Researcher: The target is a group II intron maturase-specific domain-containing protein from Actinomycetes, possibly just one domain of it.

Target sequence: MPRHTTLTLEDIARQANPVLRGWLAYFTVFYPSVVIPLCRRVDRILMHWARNKYKRLKCSNRRAYKWLQRVRESAPKLFAHWALRY

Starting minibinder: EEDKREMFKLLILLFVNMFIALFKAAKKQGMNPAEAKRLYRQLYQMFAKLFKKNFSDEELEMLKKLFEELEEVDDSEWDELEEILDELFLN

Structure prediction before any mutation:
């Protein structure tokens, strides 16, 4: 049974990307040293969301991290902040 | 409807987290404690004013708590901040 009323990572990206693009543009100009740490923190928030959504990921940060990395590798343009190398 | 509420909370968590990181960077660049506290208060008041209709009183109190923790954040405290942000995300 599809869960179309339940958020997917693609739904999150669609809503978050305008905000991420604005933040990255601002921080790159005014606070460049925080840009990569902020990208990693966004990924932590996504990992926490994924751990709460998917049973196989719930008990393992390493599994959630690897899952998110596989998503990034297969869809590197899904989130705006993934355009940065880190 | 439940999905939209979950999405809104997630976007707010991202926004607040970015404000915390911006403020931490400004503090490390030499902002003194009195200036930091004033900036914290201004950011909190801006958030509360803009998002009052979209946040519960409990969520607003959690945001206030997060802003009060800004001056003490280090690597070990980021995990605590993430847990506070995650509680805000959870109903």

Modeller: Every structure and binding effect here is a computer prediction rather than a measurement.

Researcher: The first variant changes the binder's Glu6 to Leu and Asp79 to Glu. Is it a stronger binder?

Modeller: No, it's predicted to be weaker. Position 6, in helix 1, loses its negative charge, while position 79, in helix 4, keeps its charge on a longer side chain. Neither design has a reliable placement on the target, so contacts can't explain the difference. The start remains the running best.

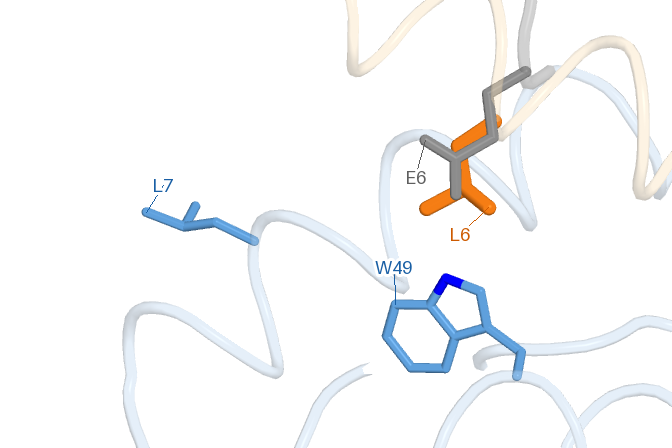
Glu6 to Leu near the target's Leu7 and Trp49, with the old side chain gray, the new one orange and target residues blue. Here and below, any dashes link polar atoms that lie close in one sampled model; the text follows the consensus of the predictions, so the two can differ.

Researcher: What's the binding outcome of Gln42 to His, Met46 to Val and Leu50 to His, all in helix 2?

Modeller: A predicted improvement, and all three carry forward. The binder now settles into a definite position, with His42 against the target's Tyr26, Val46 against Trp23, and His50 against Pro18 and Val19. Rings and a compact hydrophobic side chain plausibly suit this nonpolar, aromatic surface, though no single change can take the credit.

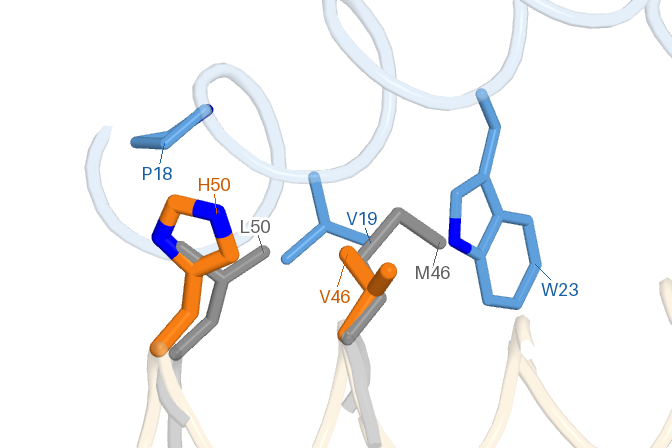
Leu50 to His and Met46 to Val by the target's Pro18, Val19 and Trp23, with the old binder overlaid on the new pose.

Researcher: Can a variant with Glu6 to Pro and Leu14 to Val out-bind the running best?

Modeller: No, it's predicted to fall far short, and its placement becomes uncertain. In the running best, Glu6 hydrogen-bonds to the target's Thr5 and Trp49, and Leu14 touches Val42. Proline can't make those bonds and tends to disrupt helices, while valine has less reach than leucine. Either could hurt helix 1.

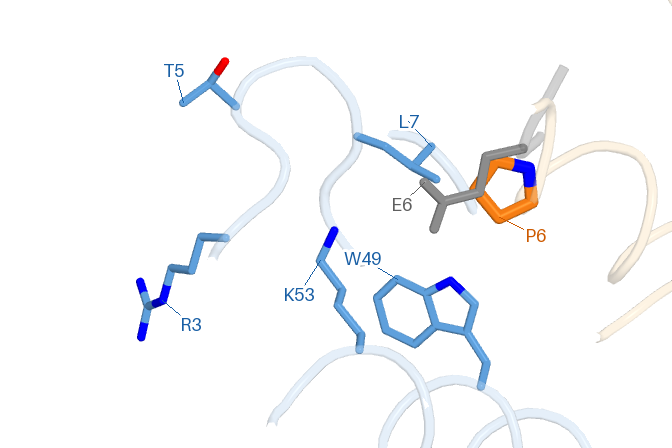
Glu6 to Pro, with the target's Thr5, Leu7 and Trp49.

Researcher: What do Leu10 to Ala, Phe15 to Met and Asp86 to Ser do to affinity for the target?

Modeller: They reduce predicted affinity and leave no dependable pose. In helix 1, Leu10 rests against the target's Ile12 and Trp49, and Phe15 against Val19 and Trp23. Asp86, in helix 4, forms a salt bridge with the target's Arg41. The variant gives up hydrophobic bulk and a complementary charge at once, so the cause could be shared.

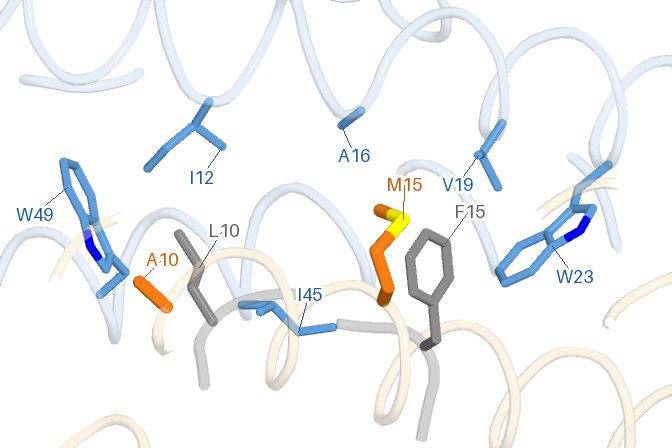
Phe15 to Met and Leu10 to Ala, with the target's Ile12, Val19, Trp23 and Trp49.

Researcher: Is the variant with Leu10 to Gln and Leu43 to Gln a stronger binder?

Modeller: No, it's predicted to be much weaker, with no clear way of docking. Leu10 loses its defined seat at the target's Ile12 and Trp49, as does helix 2's Leu43 at Trp23. Glutamine is similar in size, but burying its amide without hydrogen-bond partners is costly, which may be the trouble here.

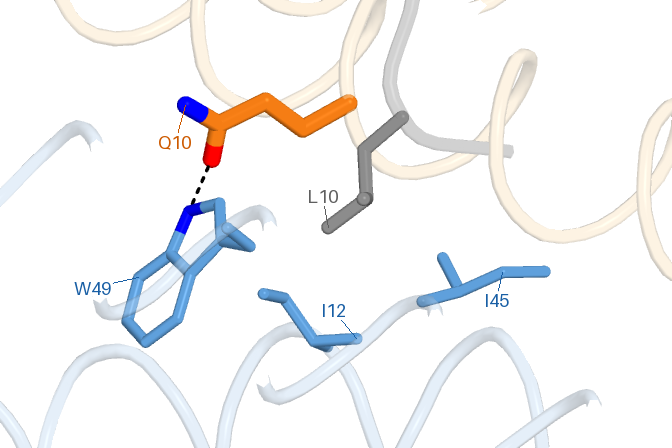
Leu10 to Gln, with the target's Ile12, Ile45 and Trp49.

Researcher: What's the binding outcome of Leu88 to Ile and Phe89 to Tyr, in helix 4?

Modeller: An improvement in the predictions, so both stay. Position 88 makes no consistent target contact before or after, and Tyr89 gives up the contacts Phe89 has with the target's Ile45 and His48. Elsewhere, the binder's Asp3 comes to touch the target's Thr5. These contacts don't really explain the gain.

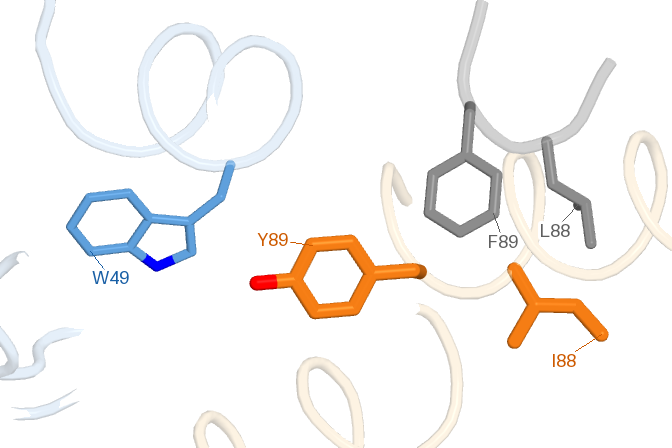
Phe89 to Tyr and Leu88 to Ile, with the target's Trp49 and the old binder overlaid on the new pose.

Researcher: Can Phe47 to Met with Tyr89 to Leu out-bind the running best?

Modeller: Yes, it's predicted to, and this becomes the running best. In helix 2, Phe47 only grazes the target's Val19 and Trp23, whereas flexible Met47 nestles against Trp23. Leu89 restores contact with the target's Ile45 and His48, perhaps fitting more easily than tyrosine with its polar hydroxyl. The binder's His50 also gains hydrogen bonds to the target's Gln15, although the binder's Phe15 and Phe51 lose some packing.

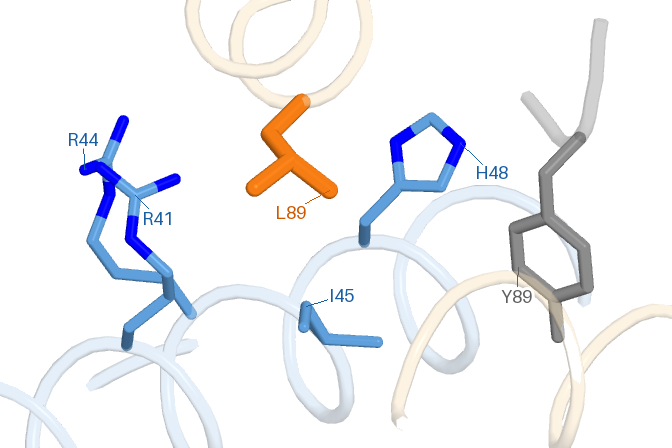
Tyr89 to Leu near the target's Ile45 and His48, with the old binder overlaid on the new pose.

Researcher: What do Asp3 to Asn and Leu14 to Ile do to affinity?

Modeller: They leave predicted affinity about where it is, so neither is kept. Asn3 preserves the hydrogen bonds to the target's Thr6, suggesting those don't need a charge, and Ile14 touches the target's Val42 and Ile45 just as leucine does. The binder's His50 loses its hold on the target's Gln15, which new packing elsewhere may offset.

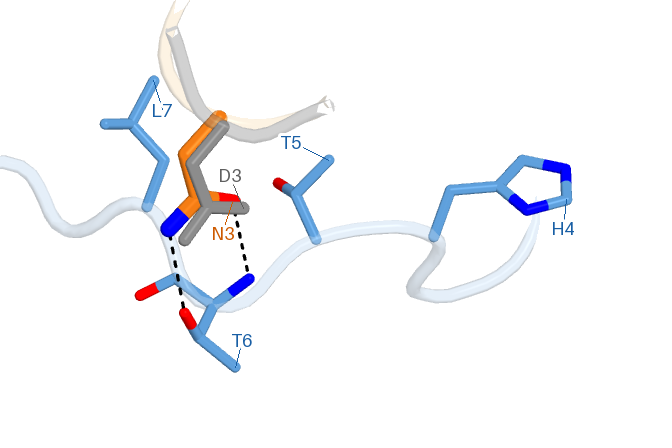
Asp3 to Asn, with the target's His4, Thr5, Thr6 and Leu7.

Researcher: Is the variant with Phe15 to Ala and Asp86 to Ser a stronger binder?

Modeller: No, it's a far weaker one in the predictions. Phe15 spans the target's Ala16, Val19 and Trp23, but alanine reaches only Trp23. Ser86 touches the target's His48 in place of Asp86's salt bridges to Arg41 and Arg44. The binder's Glu82 picks up Arg44, apparently without making up for the losses, which also include His50's bonds to the target's Gln15.

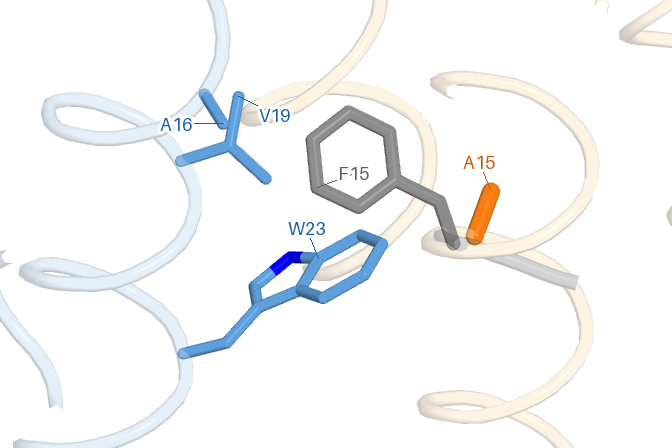
Phe15 to Ala, with the target's Ala16, Val19 and Trp23.

Researcher: What's the binding outcome of Leu22 to Asn and His50 to Tyr?

Modeller: A large predicted reduction. Asn22, in helix 1, still meets the target's Phe27, but offers a polar amide to a nonpolar ring. Tyr50 keeps the hydrogen bonds to the target's Gln15 and adds contact with Pro18. Meanwhile, the binder's His42 and Leu43 lose contacts with the target's Tyr26, Trp23 and Phe27, so the larger ring may be displacing helix 2.

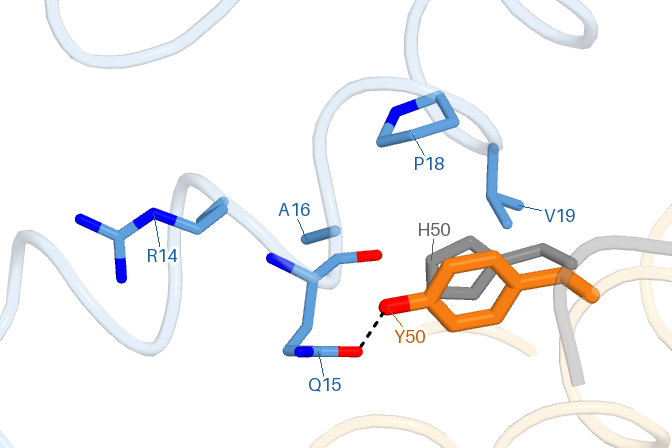
His50 to Tyr, with the target's Gln15, Pro18 and Val19.

Researcher: Can Leu10 to Asn with Glu82 to Arg out-bind the running best?

Modeller: No, it falls well short in the predictions. Asn10 gains a hydrogen bond to the target's Trp49 but loses Ile12, and the binder's Glu6 loses its own bond to Trp49. In helix 4, Glu82's salt bridge with the target's Arg41 gives way to two positive charges side by side, which likely repel.

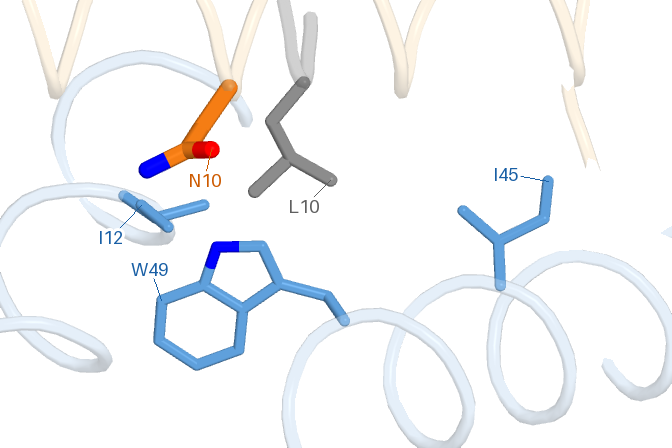
Leu10 to Asn, with the target's Ile12, Ile45 and Trp49.

Researcher: What do Lys24 to Glu and Leu43 to Val do to affinity?

Modeller: They raise predicted affinity, and both carry forward. Lys24, in helix 1, has no lasting target contact, whereas Glu24 forms a salt bridge with the target's Arg41. Val43 keeps leucine's contacts with the target's Trp23 and Phe27, including a backbone hydrogen bond to Trp23, and the binder's Met18 now reaches Phe27. The charge pairing is an appealing explanation, but the smaller valine could also allow a closer fit.

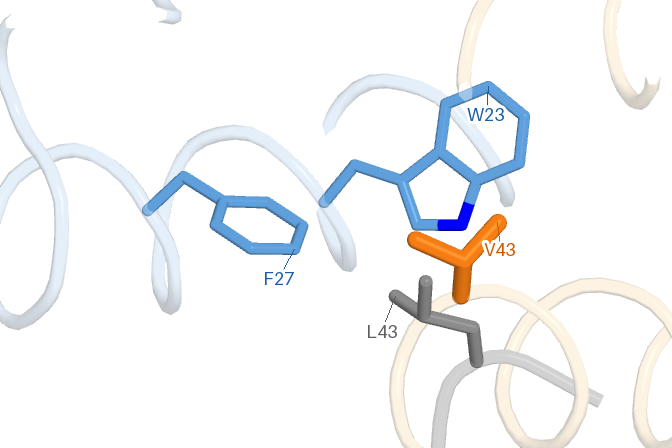
Leu43 to Val, with the target's Trp23 and Phe27.

Researcher: Is the variant with Glu6 to Val, Leu10 to Asn and Ile88 to Val a stronger binder?

Modeller: No, it's predicted to be far weaker and has no trustworthy pose. Glu6 and Leu10 both engage the target's Trp49, by hydrogen bonding and hydrophobic contact respectively, and their replacements have the opposite character. Ile88 by now bonds to the target's His48 through its backbone, which valine could also do, so I suspect the helix 1 changes more.

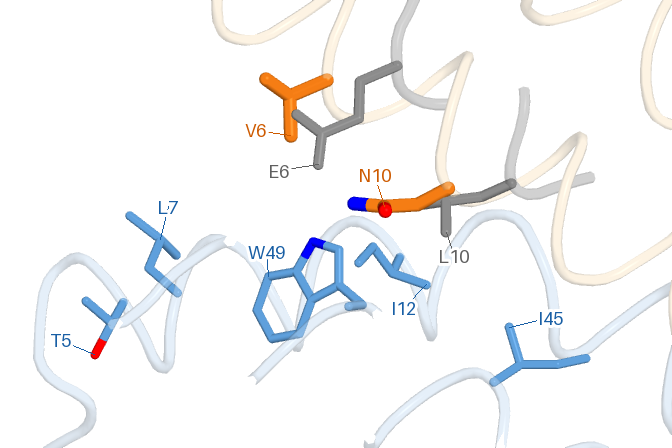
Leu10 to Asn and Glu6 to Val, with the target's Thr5, Leu7, Ile12 and Trp49.

Researcher: What's the binding outcome of Ala25 to Phe and Leu90 to Lys?

Modeller: A predicted reduction. Phe25, in helix 1, still touches the target's Tyr31 and Val34 but loses alanine's backbone hydrogen bond to Tyr31. The binder's Leu22 and Ala26 lose Tyr31 too, suggesting the ring crowds that loop. Lys90, in helix 4, retains the backbone bonds to the target's Arg51 and Asn61, though it brings positive charge to a basic region.

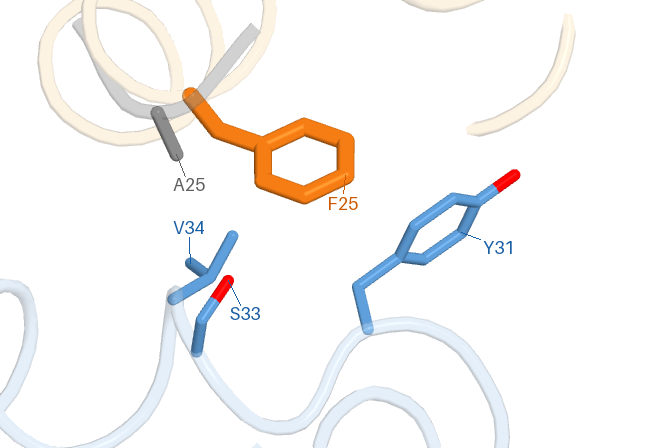
Ala25 to Phe, with the target's Tyr31, Ser33 and Val34.

Researcher: Can Met18 to Gln, Ala21 to Asn and Leu90 to Asn together out-bind the running best?

Modeller: No, they're predicted to fall far short, with the docking left unresolved. Met18 sits among the target's Trp23, Phe27, Val34 and Leu38, a hydrophobic cluster that probably disfavors glutamine. Nearby Ala21 just brushes Val34, Leu38 and Arg41, and asparagine adds bulk and polarity there. Leu90 bonds through its backbone, so its part is harder to judge.

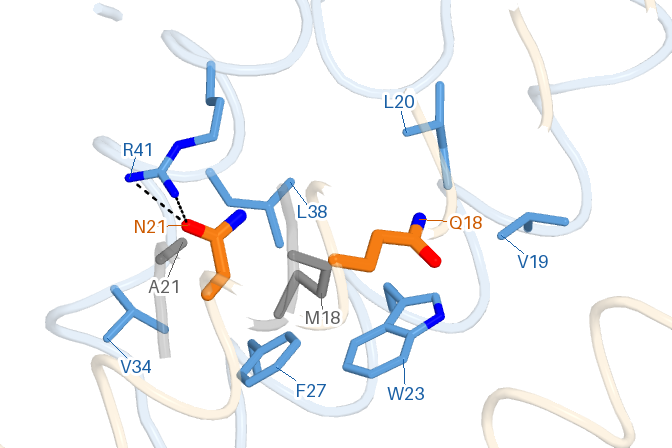
Met18 to Gln and Ala21 to Asn, with the target's Trp23, Phe27, Val34, Leu38 and Arg41.

Researcher: What do Glu2 to Arg, Glu6 to Ile and Met7 to Leu do to affinity?

Modeller: They reduce predicted affinity sharply. Position 2 only skims the target's His4 either way. Ile6 stays against the target's Thr5 and Leu7 but can't make glutamate's hydrogen bonds to Thr5 and Trp49. The binder's new Leu7 keeps most of methionine's contacts, losing the target's Asp11. The missing bonds may matter, as may the added positive charge on a binder for an arginine-rich target.

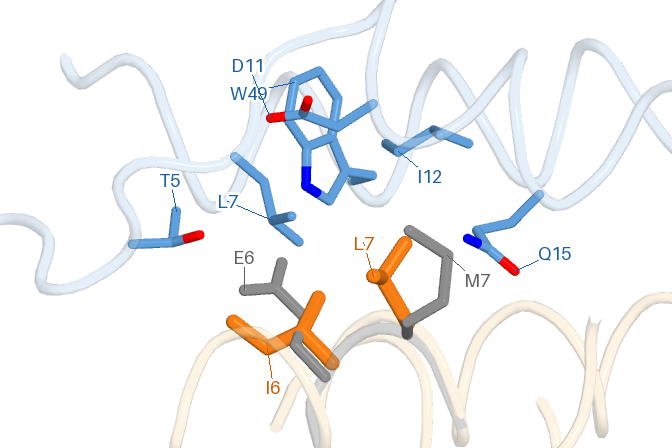
Met7 to Leu and Glu6 to Ile, with the target's Thr5, Leu7, Asp11, Ile12, Gln15 and Trp49.

Researcher: Is the variant with Arg38 to Glu and Leu90 to Lys a stronger binder?

Modeller: No, it's predicted to be much weaker. Arg38, in helix 2, has marginal contact with the target's Tyr26, which glutamate loses. Lys90 no longer holds the backbone bonds to the target's Arg51 and Asn61, and the binder's Leu22 and Ala25 lose packing with Tyr31. Charge repulsion could contribute, but lysine keeps those bonds when paired with Phe25, so it doesn't always break them.

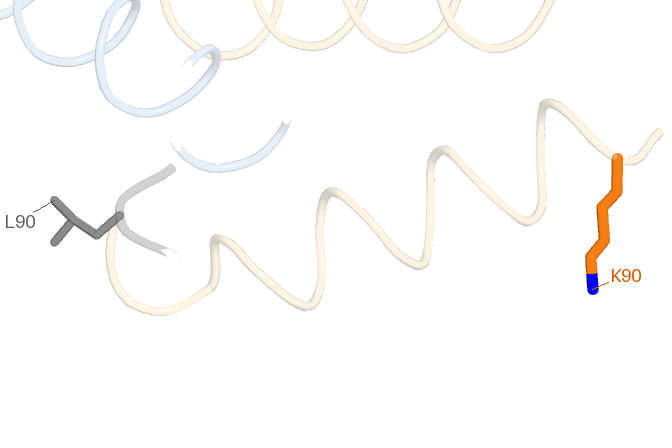
Leu90 to Lys, with the old binder overlaid on the new pose and no target residue near enough to draw.

Researcher: Which design comes out best overall?

Modeller: The one reached with Lys24 to Glu and Leu43 to Val, which also carries His42, Val46, Met47, His50, Ile88 and Leu89. It is predicted to bind far better than the start, with a confidently modelled interface.

Final sequence: EEDKREMFKLLILLFVNMFIALFEAAKKQGMNPAEAKRLYRHVYQVMAKHFKKNFSDEELEMLKKLFEELEEVDDSEWDELEEILDEILLN

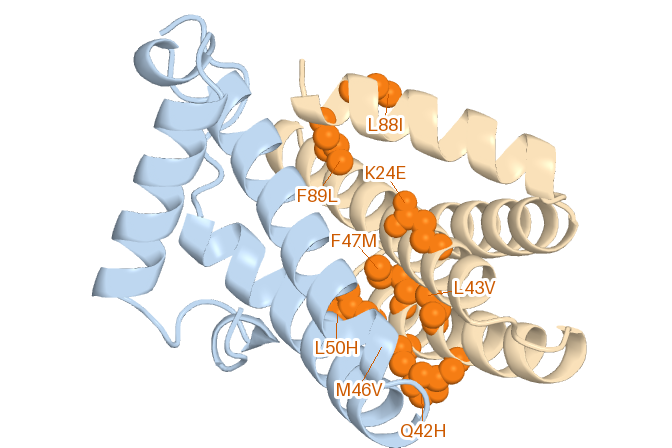
The final complex, with the target pale blue, the binder pale orange and side chains that differ from the start as orange spheres.

Researcher: What does this target want from a binder?

Modeller: The predictions favor a hydrophobic center with polar contacts around it, though every variant combines changes, so individual preferences are inferred. On helix 1, they favor Leu10 against the target's Ile12 and Trp49, and nonpolar side chains at 14, 18 and 22 along the surface around Trp23 and Phe27. On helix 2, Val43, Val46 and Met47 cover Trp23, flanked by His42 at the target's Tyr26 and His50 at Gln15. Helix 4 adds Leu89 against the target's Ile45 and His48, and backbone bonds from 88 and 90.

They also favor hydrogen-bonding side chains at binder positions 3 and 6, a small residue at 25 beside the target's Tyr31, and acids at 24, 82 and 86 facing the target's Arg41 and Arg44. They disfavor polar replacements at binder positions 10, 18 and 22, loss of Glu6 or Phe15, large rings at 25 or 50, and positive charge near the target's arginines.